Biochemist: Which surface does this 70-residue minibinder cover on its target, a TNase-like domain-containing protein from Flavobacterium?

The target is: MKKIIITLIFVLFSAKSIAQDQYKGKVVKILENNVILIKDKKNKLHKVYLAGVKTPSIKQLFYKETNEFLSKEYLNLEVLVRVNSRESNKVYAWLMYGDNKSVYEDLIANGLAWINEKQLRNGFVDQIQYYAKTDKKGIWSLEDKNNPALNNVK

The starting binder is: MLMSNDGHYYWFDEKTKKVYLSGTLGEPFPLEEALALMRKRLSRIKDEKEKRDYAEFIERFKREVEEKLQ

Structural biologist: It covers a target loop carrying Asp99, Asn100 and Lys101, and a helical surface including Glu105, Ala109, Phe124, Gln127, Ile128 and Tyr131. All the structures and effects we discuss are computed predictions, unverified by experiment.

Biochemist: Our reference is the best design so far. Does isoleucine in place of binder Tyr20, which rests against target Phe124, weaken or strengthen binding?

Structural biologist: It weakens predicted binding, and no reliable pose emerges. Isoleucine branches close to the backbone and may fit poorly at this strand position.

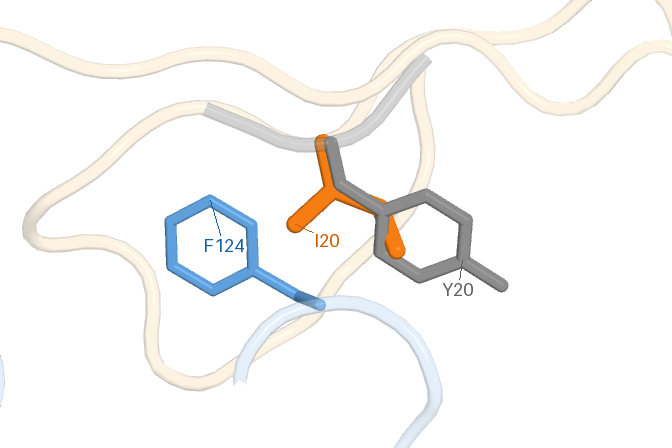
Isoleucine (orange) in place of Tyr20 (gray), with target Phe124 in blue. The close-ups each come from a single predicted structure, whose polar contacts are dashed; the text follows the consensus of the predictions, so the two can differ.

Biochemist: Suppose we put arginine in place of Ser22 and tyrosine in place of Arg41. The loop serine hydrogen-bonds to target Glu105, and the helical arginine forms a salt bridge with target Asp99. What happens?

Structural biologist: Binding probably weakens. The binder cannot be placed with confidence. Both polar contacts are at risk, so either mutation could be responsible.

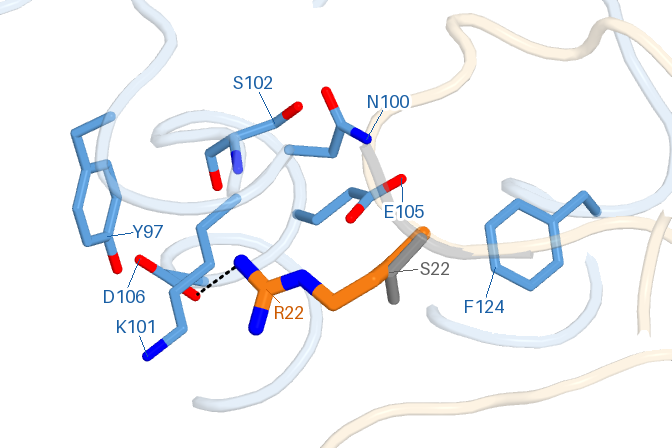
Arginine in place of Ser22, with target residues including Asn100 and Glu105.

Biochemist: Binder Asp6 hydrogen-bonds through its loop backbone to target Lys101, while helical Glu32 has no steady partner. Is the variant with serine in place of Asp6 and lysine in place of Glu32 predicted to be better?

Structural biologist: Yes, far better, and it becomes the reference. Ser6 keeps the backbone bond. Binder Met1 gives up several packing contacts and gains a backbone bond to target Tyr131, which binder Leu2 now lies against, while binder Tyr9 adds contact with target Glu105. A less negative binder may suit this patch's acidic residues, but neither mutation can be credited alone.

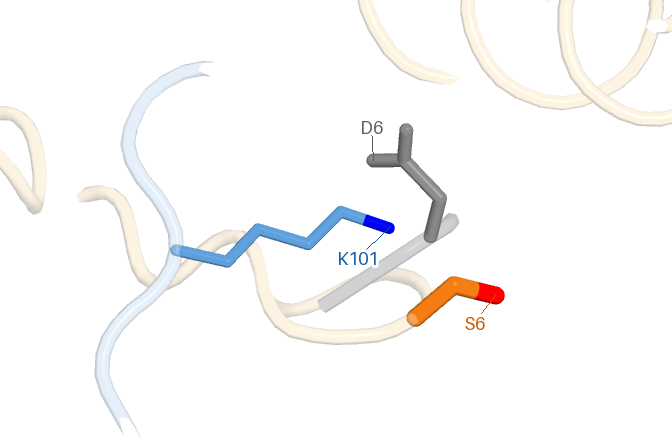
Serine in place of Asp6, with target Lys101.

Biochemist: Binder Thr24, in a loop, makes no lasting target contact. With glycine in its place, does the variant bind more tightly than the reference?

Structural biologist: No, modelled binding is much weaker, although binder Gly24 and Gly23 gain backbone bonds to target Tyr104 and Glu105, respectively. The contacts don't explain it; consecutive glycines may leave the loop too flexible.

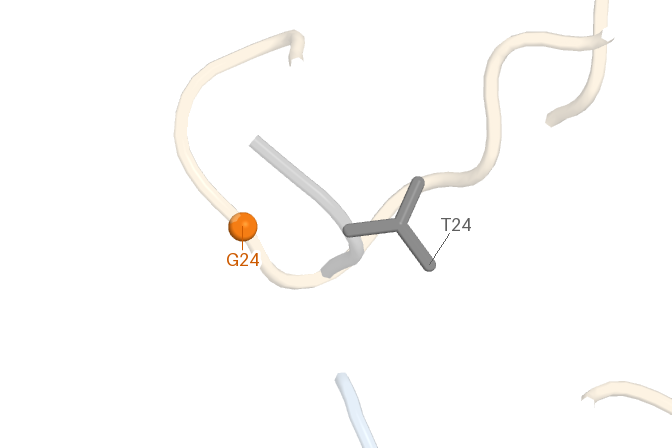
Glycine in place of Thr24.

Biochemist: Do asparagine in place of Ser6 and leucine in place of Tyr9 reduce binding? The serine's backbone bonds to target Lys101. The tyrosine, on a strand, lies against target Glu105, Asp106, Ala109 and Ile128, and hydrogen-bonds to Asp106.

Structural biologist: Yes, predicted binding drops sharply, with no dependable pose. I suspect the leucine, which lacks both ring and hydroxyl, though this pair cannot establish that.

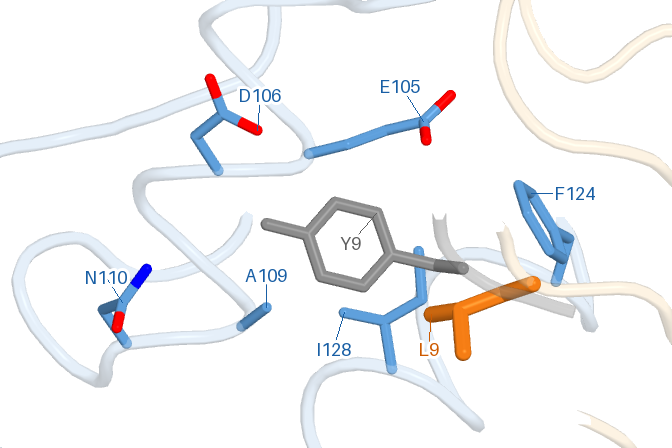
Leucine in place of Tyr9, with target residues including Asp106, Ala109 and Ile128.

Biochemist: Do isoleucine in place of that same Tyr9 and leucine in place of Trp11 cost us anything? The tryptophan, on the same strand, meets target Phe124 and Gln127.

Structural biologist: Yes, much of the computed binding is lost. Ile9 retains target Glu105 and Ile128 but loses Asp106 and Ala109. Leu11 keeps the tryptophan's partners and adds target Tyr131, and binder Gly23 gains backbone bonds to target Asn100 and Glu105. These apparently cannot make up for two broad aromatic side chains.

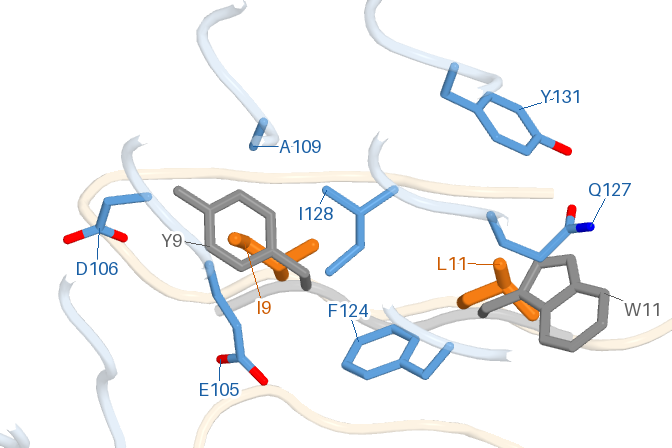
Isoleucine in place of Tyr9 and leucine in place of Trp11, with target residues including Asp106, Phe124 and Ile128.

Biochemist: Binder Leu25, in a loop, grazes target Asn122, and helical Glu50 forms a salt bridge with target Lys101. Do tyrosine in place of Leu25 and proline in place of Glu50 weaken or strengthen binding?

Structural biologist: They strengthen it in the prediction, and both carry forward. Tyr25 only brushes target Arg82 and Asn122, and Pro50 has no steady contact. Binder Ser6, His8 and Ser22 gain hydrogen bonds to target Lys101, the Asp99 backbone and Glu105, respectively, while binder Arg41 loses its packing against target Asn100. The benefit may be indirect, and could come from either mutation.

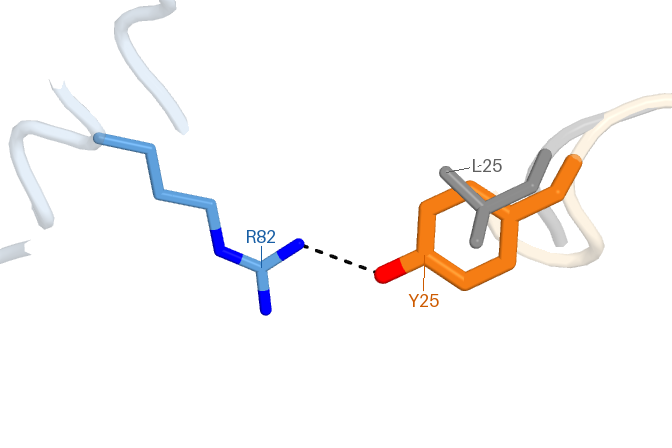
Tyrosine in place of Leu25, with target Arg82.

Biochemist: Binder Ser6 now bonds to target Lys101 through both backbone and side chain. Suppose asparagine takes its place, with nothing else changed?

Structural biologist: Little change is expected, so serine stays. Asparagine makes the same bonds, which points toward leucine at position 9 as the problem in the earlier pair.

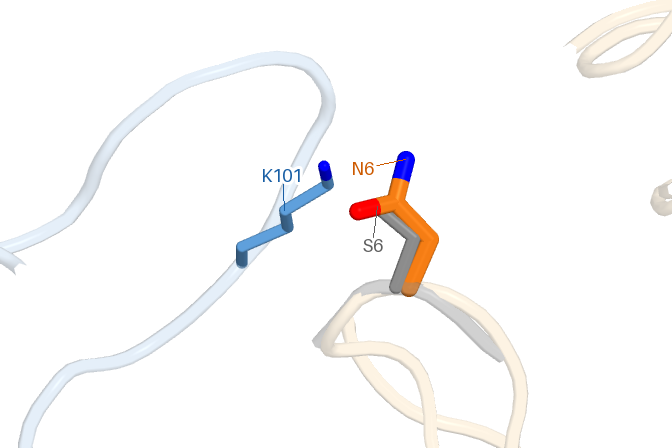
Asparagine in place of Ser6, with target Lys101.

Biochemist: Binder Thr24 still has no steady partner. Is glycine in its place predicted to be better in this reference?

Structural biologist: No, far worse. The pose shifts, and Gly24 skims target Met96, Ser102, Tyr104 and Glu105. Binder Gly23 gains a bond to Glu105, but Leu2 loses target Ile128 and Tyr131, and Met1 packs there at the expense of its backbone bond. Threonine may help hold the loop's shape.

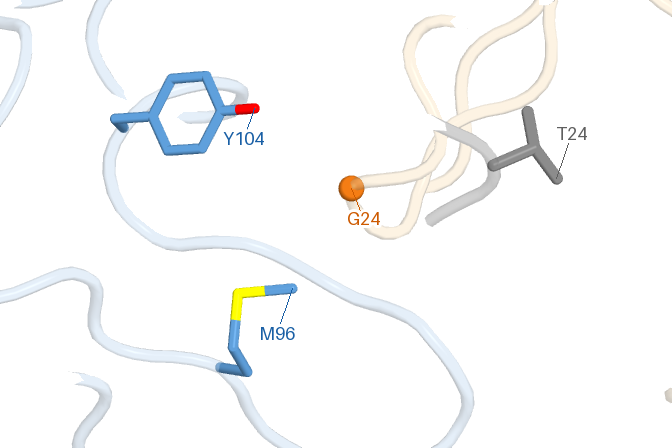
Glycine in place of Thr24, with the old binder laid onto the new pose and target Met96 and Tyr104 shown.

Biochemist: On the first strand, binder Met1 bonds through its backbone to target Tyr131, and Leu2 sits against target Ile128 and Tyr131. With leucine in place of Met1 and alanine in place of Leu2, is binding tighter?

Structural biologist: No, it is predicted to be much weaker, and the pose is uncertain. Alanine may be too short to cover that hydrophobic patch, though the neighboring mutation could contribute.

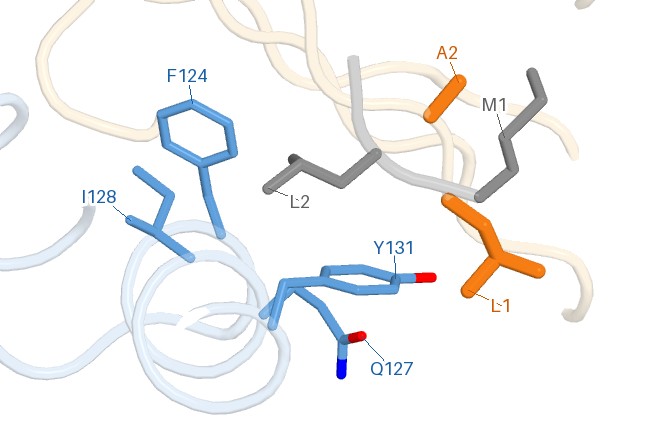
Leucine in place of Met1 and alanine in place of Leu2, with target Phe124, Gln127, Ile128 and Tyr131.

Biochemist: Does alanine in place of Leu21, a strand residue that hardly reaches target Phe124, reduce binding?

Structural biologist: No, it increases modelled binding and joins the reference. Ala21 is just as marginal to Phe124, and binder Ser6 loses its side-chain bond to target Lys101. The contacts leave this gain unexplained.

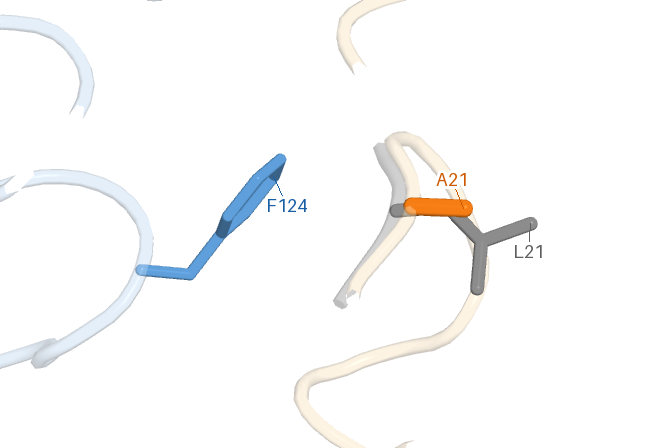
Alanine in place of Leu21, with target Phe124.

Biochemist: Binder Tyr10, on a strand, brushes target Phe124, and Ser22 bonds to target Glu105. Is there a cost to glutamate in place of Tyr10 and alanine in place of Ser22?

Structural biologist: Yes, a large predicted loss, without a trustworthy pose. Alanine removes the bonding hydroxyl, while glutamate adds negative charge and might destabilize the strand. Either could matter.

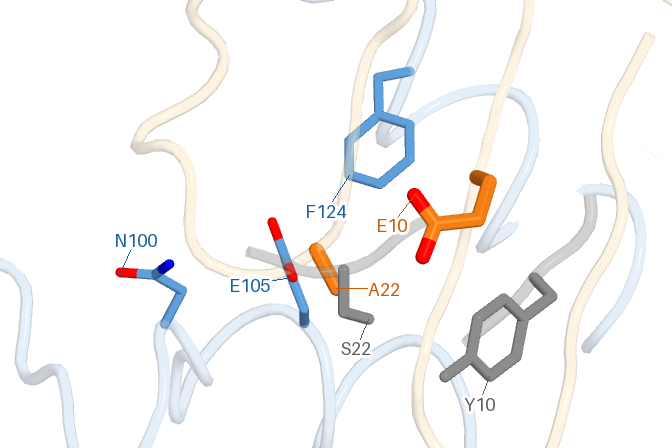
Alanine in place of Ser22 and glutamate in place of Tyr10, with target Asn100, Glu105 and Phe124.

Biochemist: Binder Tyr9 still spans target Glu105, Ala109 and Ile128 and bonds to Asp106. Does tryptophan in its place weaken or strengthen binding?

Structural biologist: It greatly weakens computed binding, leaving no clear placement. Being aromatic seems insufficient: tryptophan is bulkier and lacks tyrosine's hydroxyl.

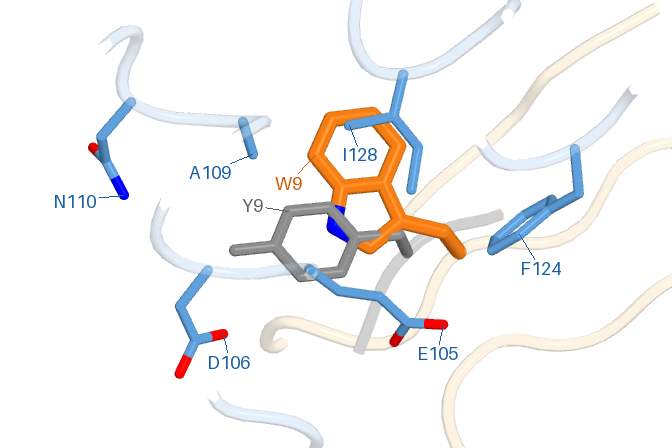
Tryptophan in place of Tyr9, with target residues including Glu105, Asp106 and Ile128.

Biochemist: Suppose we introduce serine in place of Gly23 and methionine in place of Arg41. Both original residues lightly touch target Asn100, and the arginine also grazes Asp99. What happens?

Structural biologist: Binding is expected to fall steeply, and no convincing pose appears. The loop may need glycine's backbone freedom, or the positive charge near target Asp99 may matter.

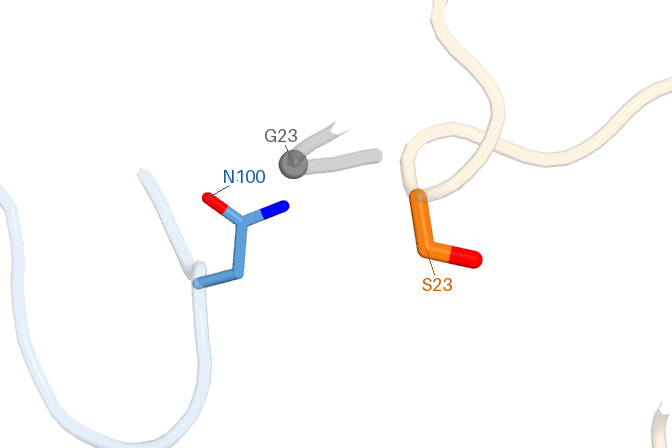
Serine in place of Gly23, with target Asn100.

Biochemist: Binder Tyr20 still leans on target Phe124. Is the variant with glutamine in its place predicted to be better?

Structural biologist: No, comparable, so tyrosine stays. Glutamine also rests against Phe124. A ring seems unnecessary, and isoleucine's trouble may have been shape, although that was in an earlier reference.

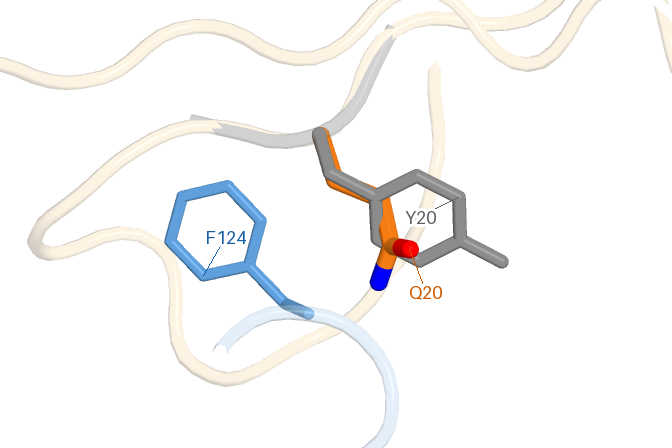
Glutamine in place of Tyr20, with target Phe124.

Biochemist: Binder Ser6 now bonds to target Lys101 only through its backbone. Does lysine in its place give tighter binding?

Structural biologist: No, predicted binding is essentially unchanged, and serine remains. The backbone bond persists, probably explaining why different side chains are tolerated.

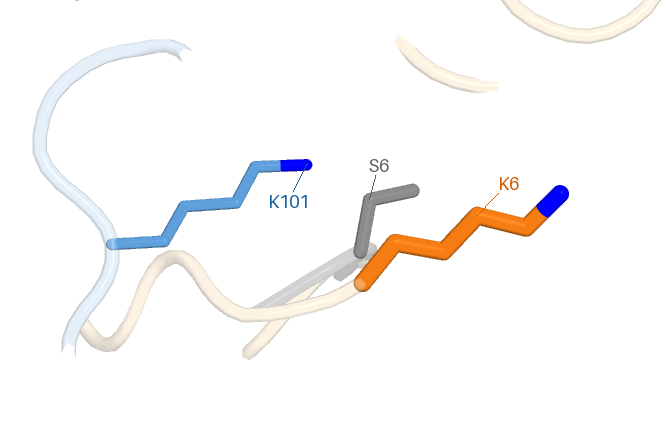
Lysine in place of Ser6, with target Lys101.

Biochemist: Which design is best overall?

Structural biologist: The one carrying Ser6, Ala21, Tyr25, Lys32 and Pro50. It is predicted to bind far better than the start, with a confidently modelled interface.

Its sequence is: MLMSNSGHYYWFDEKTKKVYASGTYGEPFPLKEALALMRKRLSRIKDEKPKRDYAEFIERFKREVEEKLQ

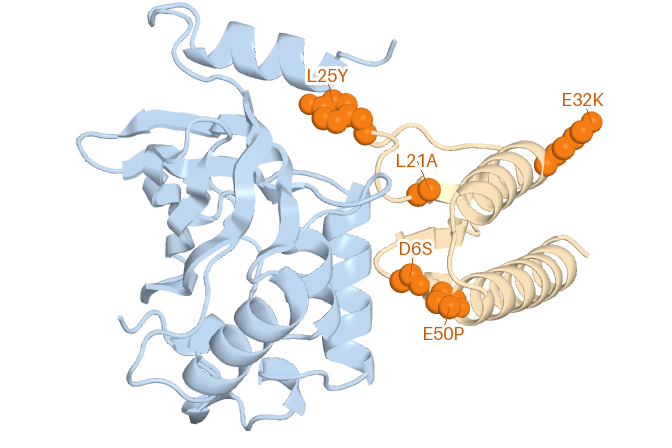
The final complex, with the target pale blue, the binder pale orange and side chains that differ from the start as orange spheres.

Biochemist: What does this target want from a binder?

Structural biologist: The predictions favor tyrosine at binder position 9, combining packing with a hydrogen bond to target Asp106. They favor sizable hydrophobic residues nearby: Leu2 against target Ile128 and Tyr131, and Trp11 against target Phe124 and Gln127, though neither is mutated alone. Position 20 covers Phe124 with tyrosine or glutamine.

On the polar side, binder Ser22 bonds to target Glu105, while binder His8 and Arg44 hold target Asp99 by a hydrogen bond and a salt bridge. Positions 1 and 6 bond through their backbones, with serine, asparagine or lysine all acceptable at 6.

The predictions argue against replacing Tyr9, against isoleucine at 20 and against glycine at 24. Paired mutations also suggest caution at Ser22, Gly23 and Arg41. An extra hydrogen bond alone is a poor guide, since several variants gain one while losing much of their predicted binding.